# Replacements in an antibody Fv against signal recognition particle 19 kDa protein

The target was signal recognition particle 19 kDa protein from a Candidatus Bathyarchaeota archaeon.

Target sequence: MRRRDEIVLWPAYFDLTKTRSQGRRVPKKLAKANPSVDDIAKALQSLNVPHRIVPDAAYPRIPYERKGMILVKKVMPKNKFIKEVAAKIESSRSISGARKT

Starting Fv, numbered sequentially along each chain: VH: QVQLVQSGAEVKKPGASVKVSCKASGYTSTDLEIHWVRQAPGQGLEWMGWINLDSGDTNFAQIFQGRVTLTRDTSISTAYMDLNRLKSDDTAVYYCARNHRKPGYSYSIRLDVWGAGTTVTVSS VL: DIQMTQSPSSLSASVGDRVTITCQASQDIDIWLNWYQQQPGKAPKLLIYDATTLHTGVPSRFSGSGSGTDFTFTISSLQPEDIGTYYCQQVLTGPTFGGGTKLEIK

Predicted complex (target, then binder):
């Protein structure tokens, strides 16, 4: 499933409704309430980052929630990449909030 | 099937600008991403950048930063590529191509529909 | 930028021959590589994406293999309509094309 040099992006990383101990990895100002793998995927597409979606994967800290995960080849330190993706989700949220889908 | 129709050939002098259009037709899509690729005479393919026709988001190859502008008109499903400060080595065929991300679990750039190309000649 | 070294730059083969073209990436790009065919006077045409996946409608004589840095494109039995130039394209980051392989029929 996971290839060499891949990192995992979980929706919880970007989730405004989660504490850091619950898995959020970005400041709340860069987070979105109840983000989906689709939100992450759109951000990655906007960055021209190839990725794989694993639907229904369960985040280990919240195993009863099957929100999926995304696999991406690591090209920079994970924490830096997570923040860049979060910034793009936040930017896309402003555009998507104008009713485009 | 999606078709991409490009504007006609252009002849320009060094220092001028050119604007090439790429009209998408033959389907409906809520997430159409248009890429621009050029090919100098007798040379290979060179990626320039892309624009998402829905959001207006853009991305450019570093070598074109500051010289290329990508825009769109959503009412006519048309992407535009503007290249300024033209030089003789900008003489090329300029293609637009659709990035099609088929439903599934693997996503990447896949340029599956191409326009016929627009010849831009830059000569003094 | 990731450089793509494509070999050979040109080759000549007979109808029915097995043809092999290679691309080498300057760094590990996993499977994120496409192959395109450009027939004379035409726009490029997508043949293969994700290194090995045949695009819809592409004949099964075309195949791709490899991952990481070394990739191979194969035509199992060359046909007259396969004349043209073949390009690989890495799509991991800032997509870049290989230099192309011009395929001629003897």
């Amino acid at each position: 499933m996971r290839r060499r040099d891949e990192i995992v992006l979980w929706p919880a990383y970007f989730d405004l409704t989660k504490t850091r101990s619950q898995g959020r990895r970005v400041p709340k100002k860069l987070a979105k309430a109840n983000p989906s793998v689709d939100d992450i995927a759109k951000a990655l597409q906007s960055l021209n980052v190839p990725h794989r979606i694993v639907p229904d994967a369960a985040y280990p800290r919240i195993p009863y929630e099957r929100k999926g995960m995304i696999l991406v080849k690591k090209v920079m330190p994970k924490n830096k990449f997570i923040k860049e993706v979060a910034a793009k989700i936040e930017s896309s949220r402003s555009i998507s909030g104008a009713r485009k889908t | 099937q999606v078709q991409l129709v490009q504007s006609g050939a252009e002849v320009k002098k060094p220092g001028a600008s050119v604007k090439v259009s790429c009209k998408a037709s033959g389907y409906t899509s809520t997430d159409l991403e248009i890429h621009w690729v050029r090919q100098a005479p007798g040379q290979g393919l060179e990626w320039m950048g892309w624009i998402n026709l829905d959001s207006g988001d853009t991305n450019f190859a570093q070598i074109f930063q500051g010289r290329v502008t990508l825009t769109r008109d959503t009412s006519i499903s048309t992407a535009y590529m503007d290249l300024n400060r033209l030089k003789s080595d900008d003489t090329a065929v300029y293609y637009c191509a659709r990035n099609h991300r088929k439903p599934g679990y693997s996503y990447s750039i896949r340029l599956d529909v191409w326009g016929a190309g627009t010849t831009v000649t830059v000569s003094s | 930028d990731i450089q793509m070294t494509q070999s050979p730059s040109s080759l000549s083969a007979s109808v029915g021959d097995r043809v092999t073209i290679t691309c080498q990436a300057s760094q590990d790009i996993d499977i994120w590589l496409n192959w395109y065919q450009q027939q004379p006077g035409k726009a490029p045409k997508l043949l293969i994406y994700d290194a090995t996946t045949l695009h819809t409608g592409v004949p099964s004589r075309f195949s791709g293999s490899g991952s990481g840095t070394d990739f191979t494109f194969t035509i199992s039995s060359l046909q007259p309509e396969d004349i043209g130039t073949y390009y690989c394209q890495q799509v991991l980051t800032g997509p870049t094309f290989g230099g192309g392989t011009k395929l001629e029929i003897k």

Every structure and outcome here was predicted by computer rather than measured.

## VH D to T at position 57; VL D to G at position 28 and D to Y at position 30

In CDR-H2, VH D57 grazed target S46, K88 and I95. In CDR-L1, VL D28 and D30 formed salt bridges with target K73 and R3, respectively. The variant ranked far worse than the start and had no reliable pose. Removing both bridging carboxylates may explain that, though no replacement was isolated.

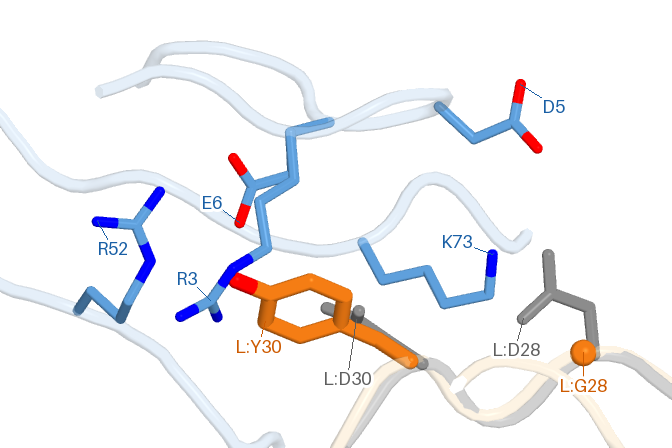
VL positions 28 and 30 overlaid on the earlier pose near target R3, R52 and K73, with old side chains gray, new ones orange and target residues blue. Throughout, dashed lines are the polar contacts of just the one model drawn; the text follows the consensus of the predictions, so the two can differ.

## VH H to F at position 100

VH H100, in CDR-H3, had no lasting contact with the target. The replacement was predicted to be neutral. Phenylalanine made none either, which probably explains the tolerance, and the start remained the running best.

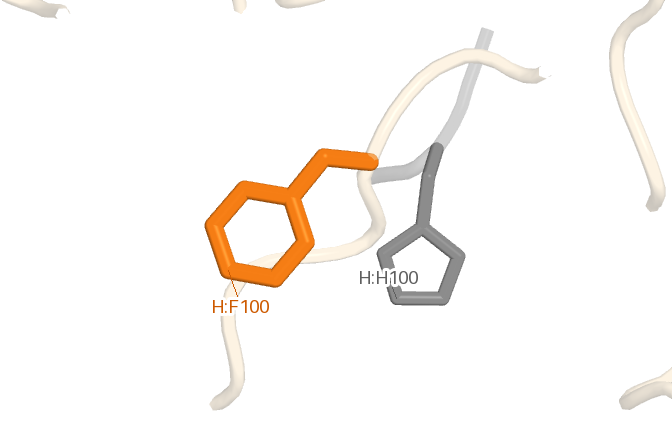
VH H to F at position 100, with no target residue close enough to draw.

## VH D to K at position 57; VL L to F at position 92

We have met VH D57, beside target K88. VL L92, in CDR-L3, rested against target P50, K73 and V75. This pair came out far behind in the prediction, without a dependable pose. Lysine might have repelled K88, or phenylalanine might have crowded its neighbors.

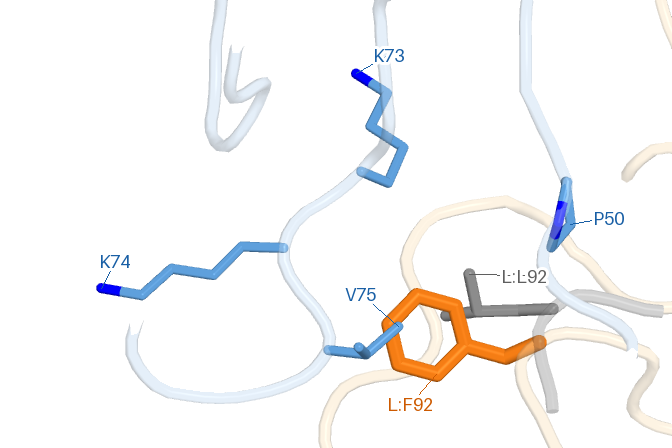
VL L to F at position 92, with target P50, K73 and V75.

## VH R to Y at position 101

VH R101, in CDR-H3, only brushed target Q45. The ranking hardly moved, so the start stayed. Tyrosine brushed Q45 too, suggesting a peripheral position.

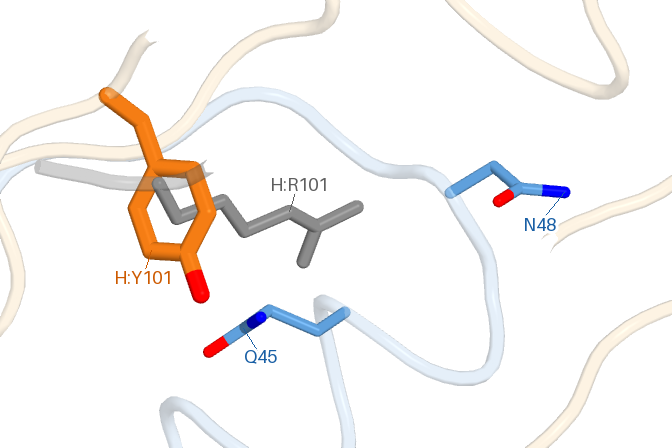
VH R to Y at position 101, with target Q45 and N48.

## VL W to E at position 32

VL W32, in CDR-L1, lay against target P50, H51 and R52. The replacement was predicted to be strongly deleterious, and no convincing pose emerged. Glutamate might seem a partner for R52, but it probably could not replace a broad ring covering three residues.

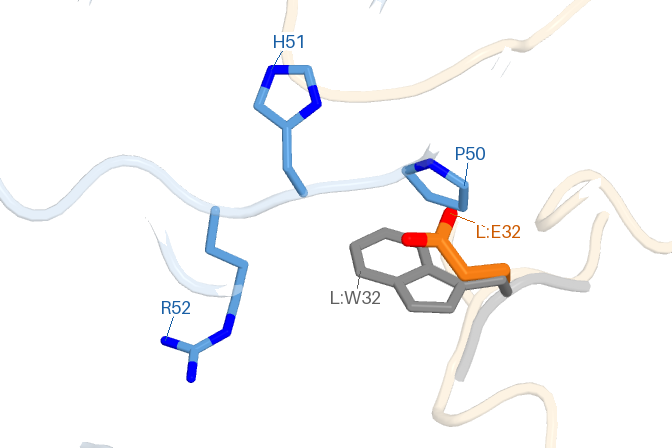
VL W to E at position 32, overlaid on the earlier pose with target P50, H51 and R52.

## VH D to E at position 57 and Y to H at position 105

VH D57 was only lightly engaged, while VH Y105, in CDR-H3, touched target P55 and hydrogen-bonded to I53, backbone to backbone. The pair was predicted to be harmless, but was not kept. Histidine preserved both contacts, and the longer glutamate gained a hydrogen bond to target S46 and a salt bridge with K88. Lost packing between VH I109 and target N48 may have offset those gains.

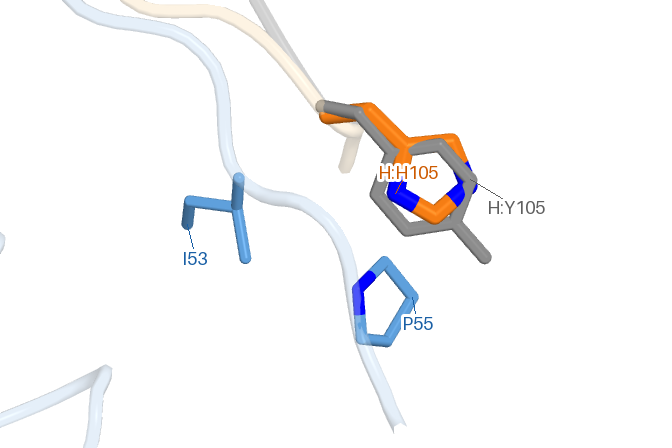
VH Y to H at position 105, with target I53 and P55.

## VL I to D at position 31

VL I31, in CDR-L1, just reached target R3. The variant ranked worse. Aspartate did form a salt bridge with R3, but VH Y105 lost its hold on target I53 and P55, and VH W50 stopped packing against N48. The new bridge may have come at the price of a shifted pose.

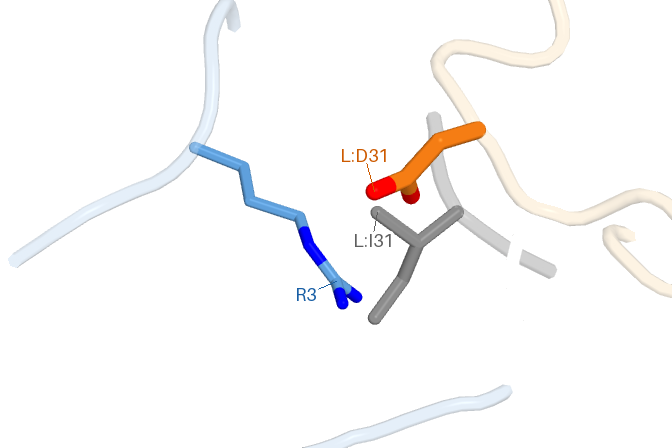
VL I to D at position 31, with target R3.

## VH E to Q at position 33 and Y to N at position 105

VH E33, in CDR-H1, skimmed target Q45 and N48, and VH Y105 met target I53 and P55. This variant came out ahead in the prediction and became the running best. Glutamine hydrogen-bonded to N48, asparagine kept the old contacts while adding packing against I53, and VH R101 gained a salt bridge with target D38. Neutral amides plausibly suited these spots, though we cannot divide the credit.

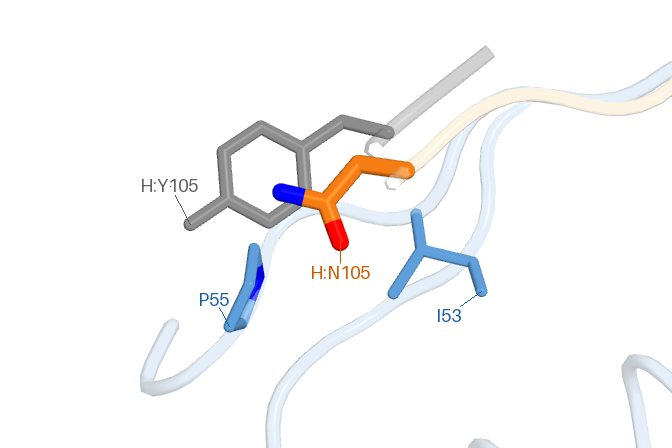
VH Y to N at position 105, with target I53 and P55.

## VH S to F at position 106; VL L to I at position 92

In the running best, VH S106 of CDR-H3 grazed target H51 and R52, and VL L92 pressed against K73 and V75. The pair was predicted to be very harmful. Isoleucine kept those contacts and phenylalanine packed against R52, but VH N105 lost its packing and VH R101 its bridge. Perhaps the added bulk displaced CDR-H3.

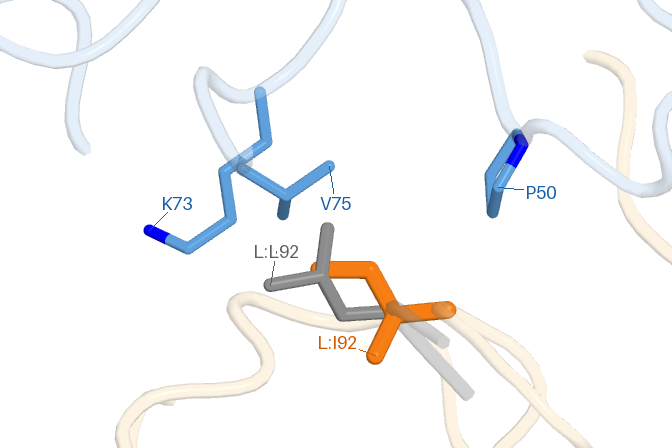
VL L to I at position 92, with target P50, K73 and V75.

## VH S to D at position 106; VL I to T at position 31

Both VH S106 and VL I31 sat at the fringe of target R52. The variant ranked worse than the running best. Aspartate packed against R52 and threonine hydrogen-bonded to it, so the contacts did not explain the decline.

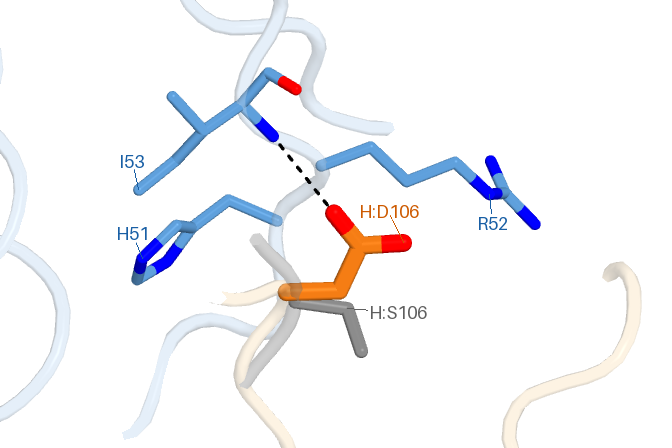
VH S to D at position 106, with target H51, R52 and I53.

## VL L to H at position 92

Here VL L92, against target K73 and V75, changed alone. The replacement was predicted to be deleterious. Histidine touched the same residues, but a polar ring probably matched valine and the lysine's hydrocarbon stem less well.

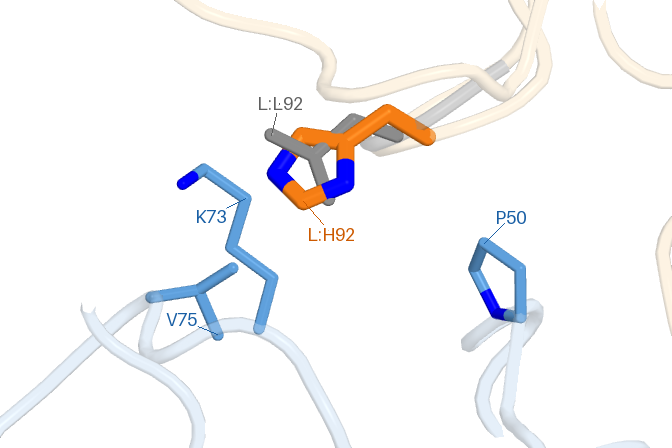
VL L to H at position 92, with target P50, K73 and V75.

## VH I to P at position 109

VH I109, in CDR-H3, leaned on target N48. The prediction found this replacement beneficial, and it joined the running best. Proline kept N48 and also reached target P50. Its compact ring probably fitted that loop, and may have stiffened CDR-H3.

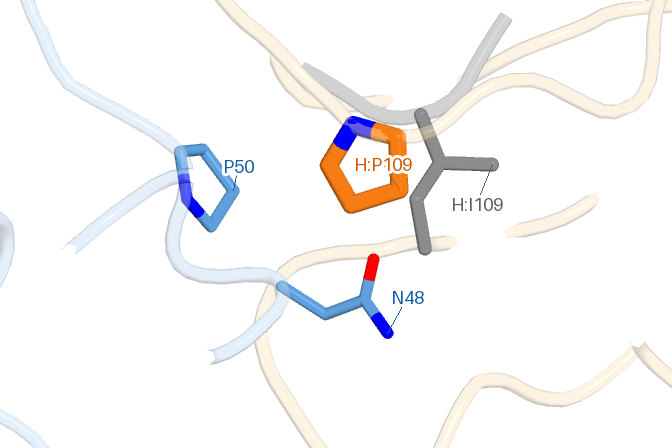
VH I to P at position 109, with target N48 and P50.

## VH H to F at position 100, R to I at position 101 and S to P at position 106

VH H100 still lacked a steady partner, while VH R101 now packed against target Q45 and VH S106 against R52. The variant ranked better, and all three replacements were carried forward. Yet the new side chains made faint contact at most. VH N52 gained a hydrogen bond to the backbone of target S46, VH N99 lost one to N48, and VH N105 left P55 and bonded differently to the I53 backbone. The benefit may have come from loop shape.

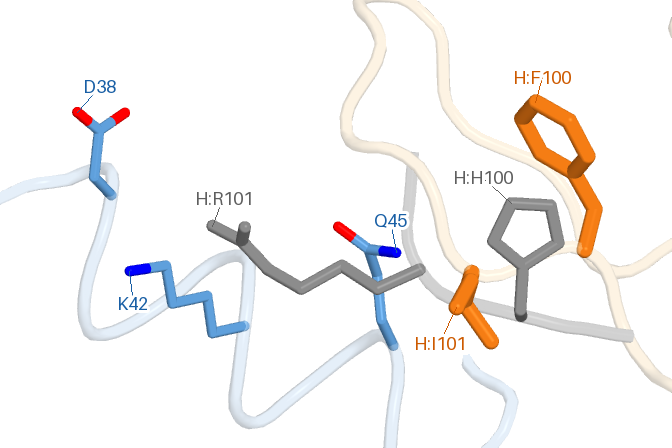
VH H to F at position 100 and R to I at position 101, with target D38, K42 and Q45.

## VH N to D at position 105 and P to D at position 109

VH N105 held target I53, and VH P109 covered N48 and P50. The variant fell far behind in the prediction, with no trustworthy pose. Two charges beside uncharged partners were probably costly to bury.

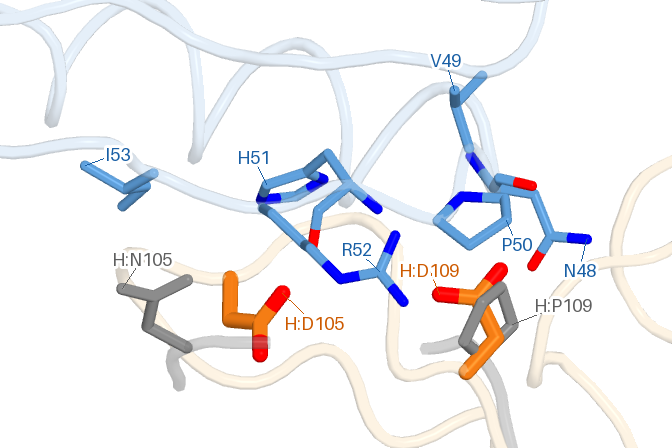
Aspartate replacements at VH positions 105 and 109, overlaid on the earlier pose with target N48 through I53.

## VH D to G at position 54; VL D to K at position 30

VH D54, in CDR-H2, had no persistent contact, while VL D30 now formed a salt bridge with target R52. The pair was predicted to be severely harmful, leaving no credible pose. Reversing the charge beside arginine was the likelier cause, though glycine could have loosened CDR-H2.

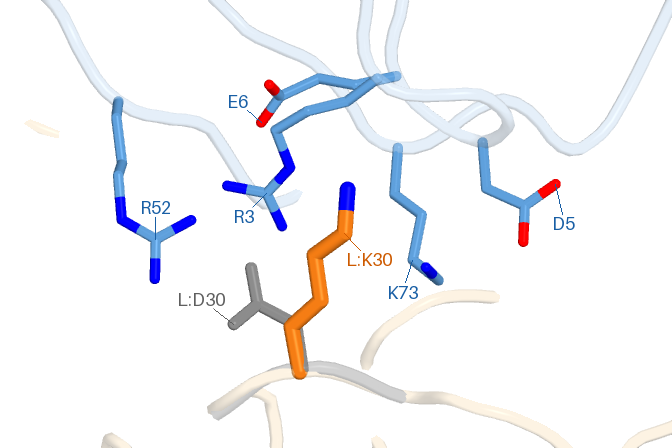
VL D to K at position 30, overlaid on the earlier pose with target R3, R52 and K73.

## VH N to Y at position 52 and F to T at position 100; VL L to T at position 92

VH N52, in CDR-H2, bonded to the target S46 backbone, VH F100 had no steady contact, and VL L92 lay against K73 and V75. The variant ranked far worse. Tyrosine bonded to the target Q45 backbone instead, VH Q33 lost its bond to S46, and VL T92 only grazed its neighbors. Both sides of the interface may have loosened.

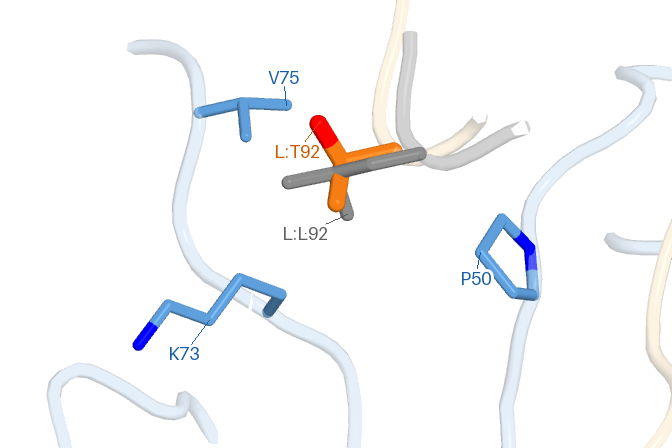
VL L to T at position 92, with target P50, K73 and V75.

## What the predictions favor

The overall best carried VH Q33, F100, I101, N105, P106 and P109. It ranked far better than the start, with a confidently predicted interface.

Final Fv: VH: QVQLVQSGAEVKKPGASVKVSCKASGYTSTDLQIHWVRQAPGQGLEWMGWINLDSGDTNFAQIFQGRVTLTRDTSISTAYMDLNRLKSDDTAVYYCARNFIKPGNPYSPRLDVWGAGTTVTVSS VL: DIQMTQSPSSLSASVGDRVTITCQASQDIDIWLNWYQQQPGKAPKLLIYDATTLHTGVPSRFSGSGSGTDFTFTISSLQPEDIGTYYCQQVLTGPTFGGGTKLEIK

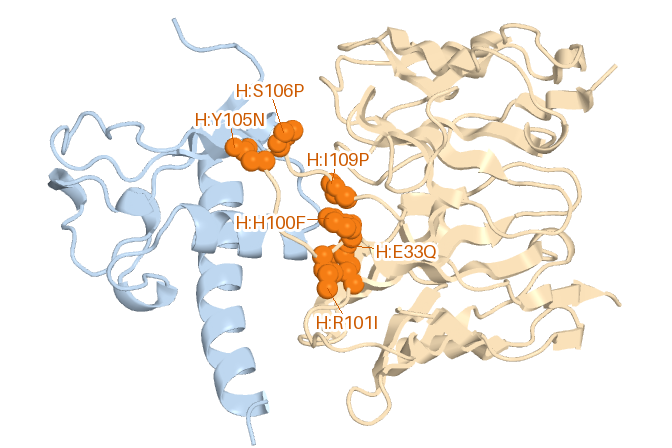
The final complex, with the target pale blue, the binder pale orange and changed side chains as orange spheres.

So what does this target want? The predictions favor amides at VH positions 33, 52 and 105, bonding to the backbone of target S46 and I53. They favor rings along the intervening stretch: VH W50 on target L47 and N48, VH P109 on N48 and P50, VL W32 on P50 through R52, and VH Y107 on Q45 and H51, with a backbone bond to H51.

Around that core, they favor leucine at VL position 92 against target K73 and V75, and acids at VL positions 28 and 30 and VH position 57, facing target K73, R52 and K88, respectively. They argue against removing or reversing those charges, putting acids into the packed core, or pursuing a peripheral salt bridge at the expense of central contacts.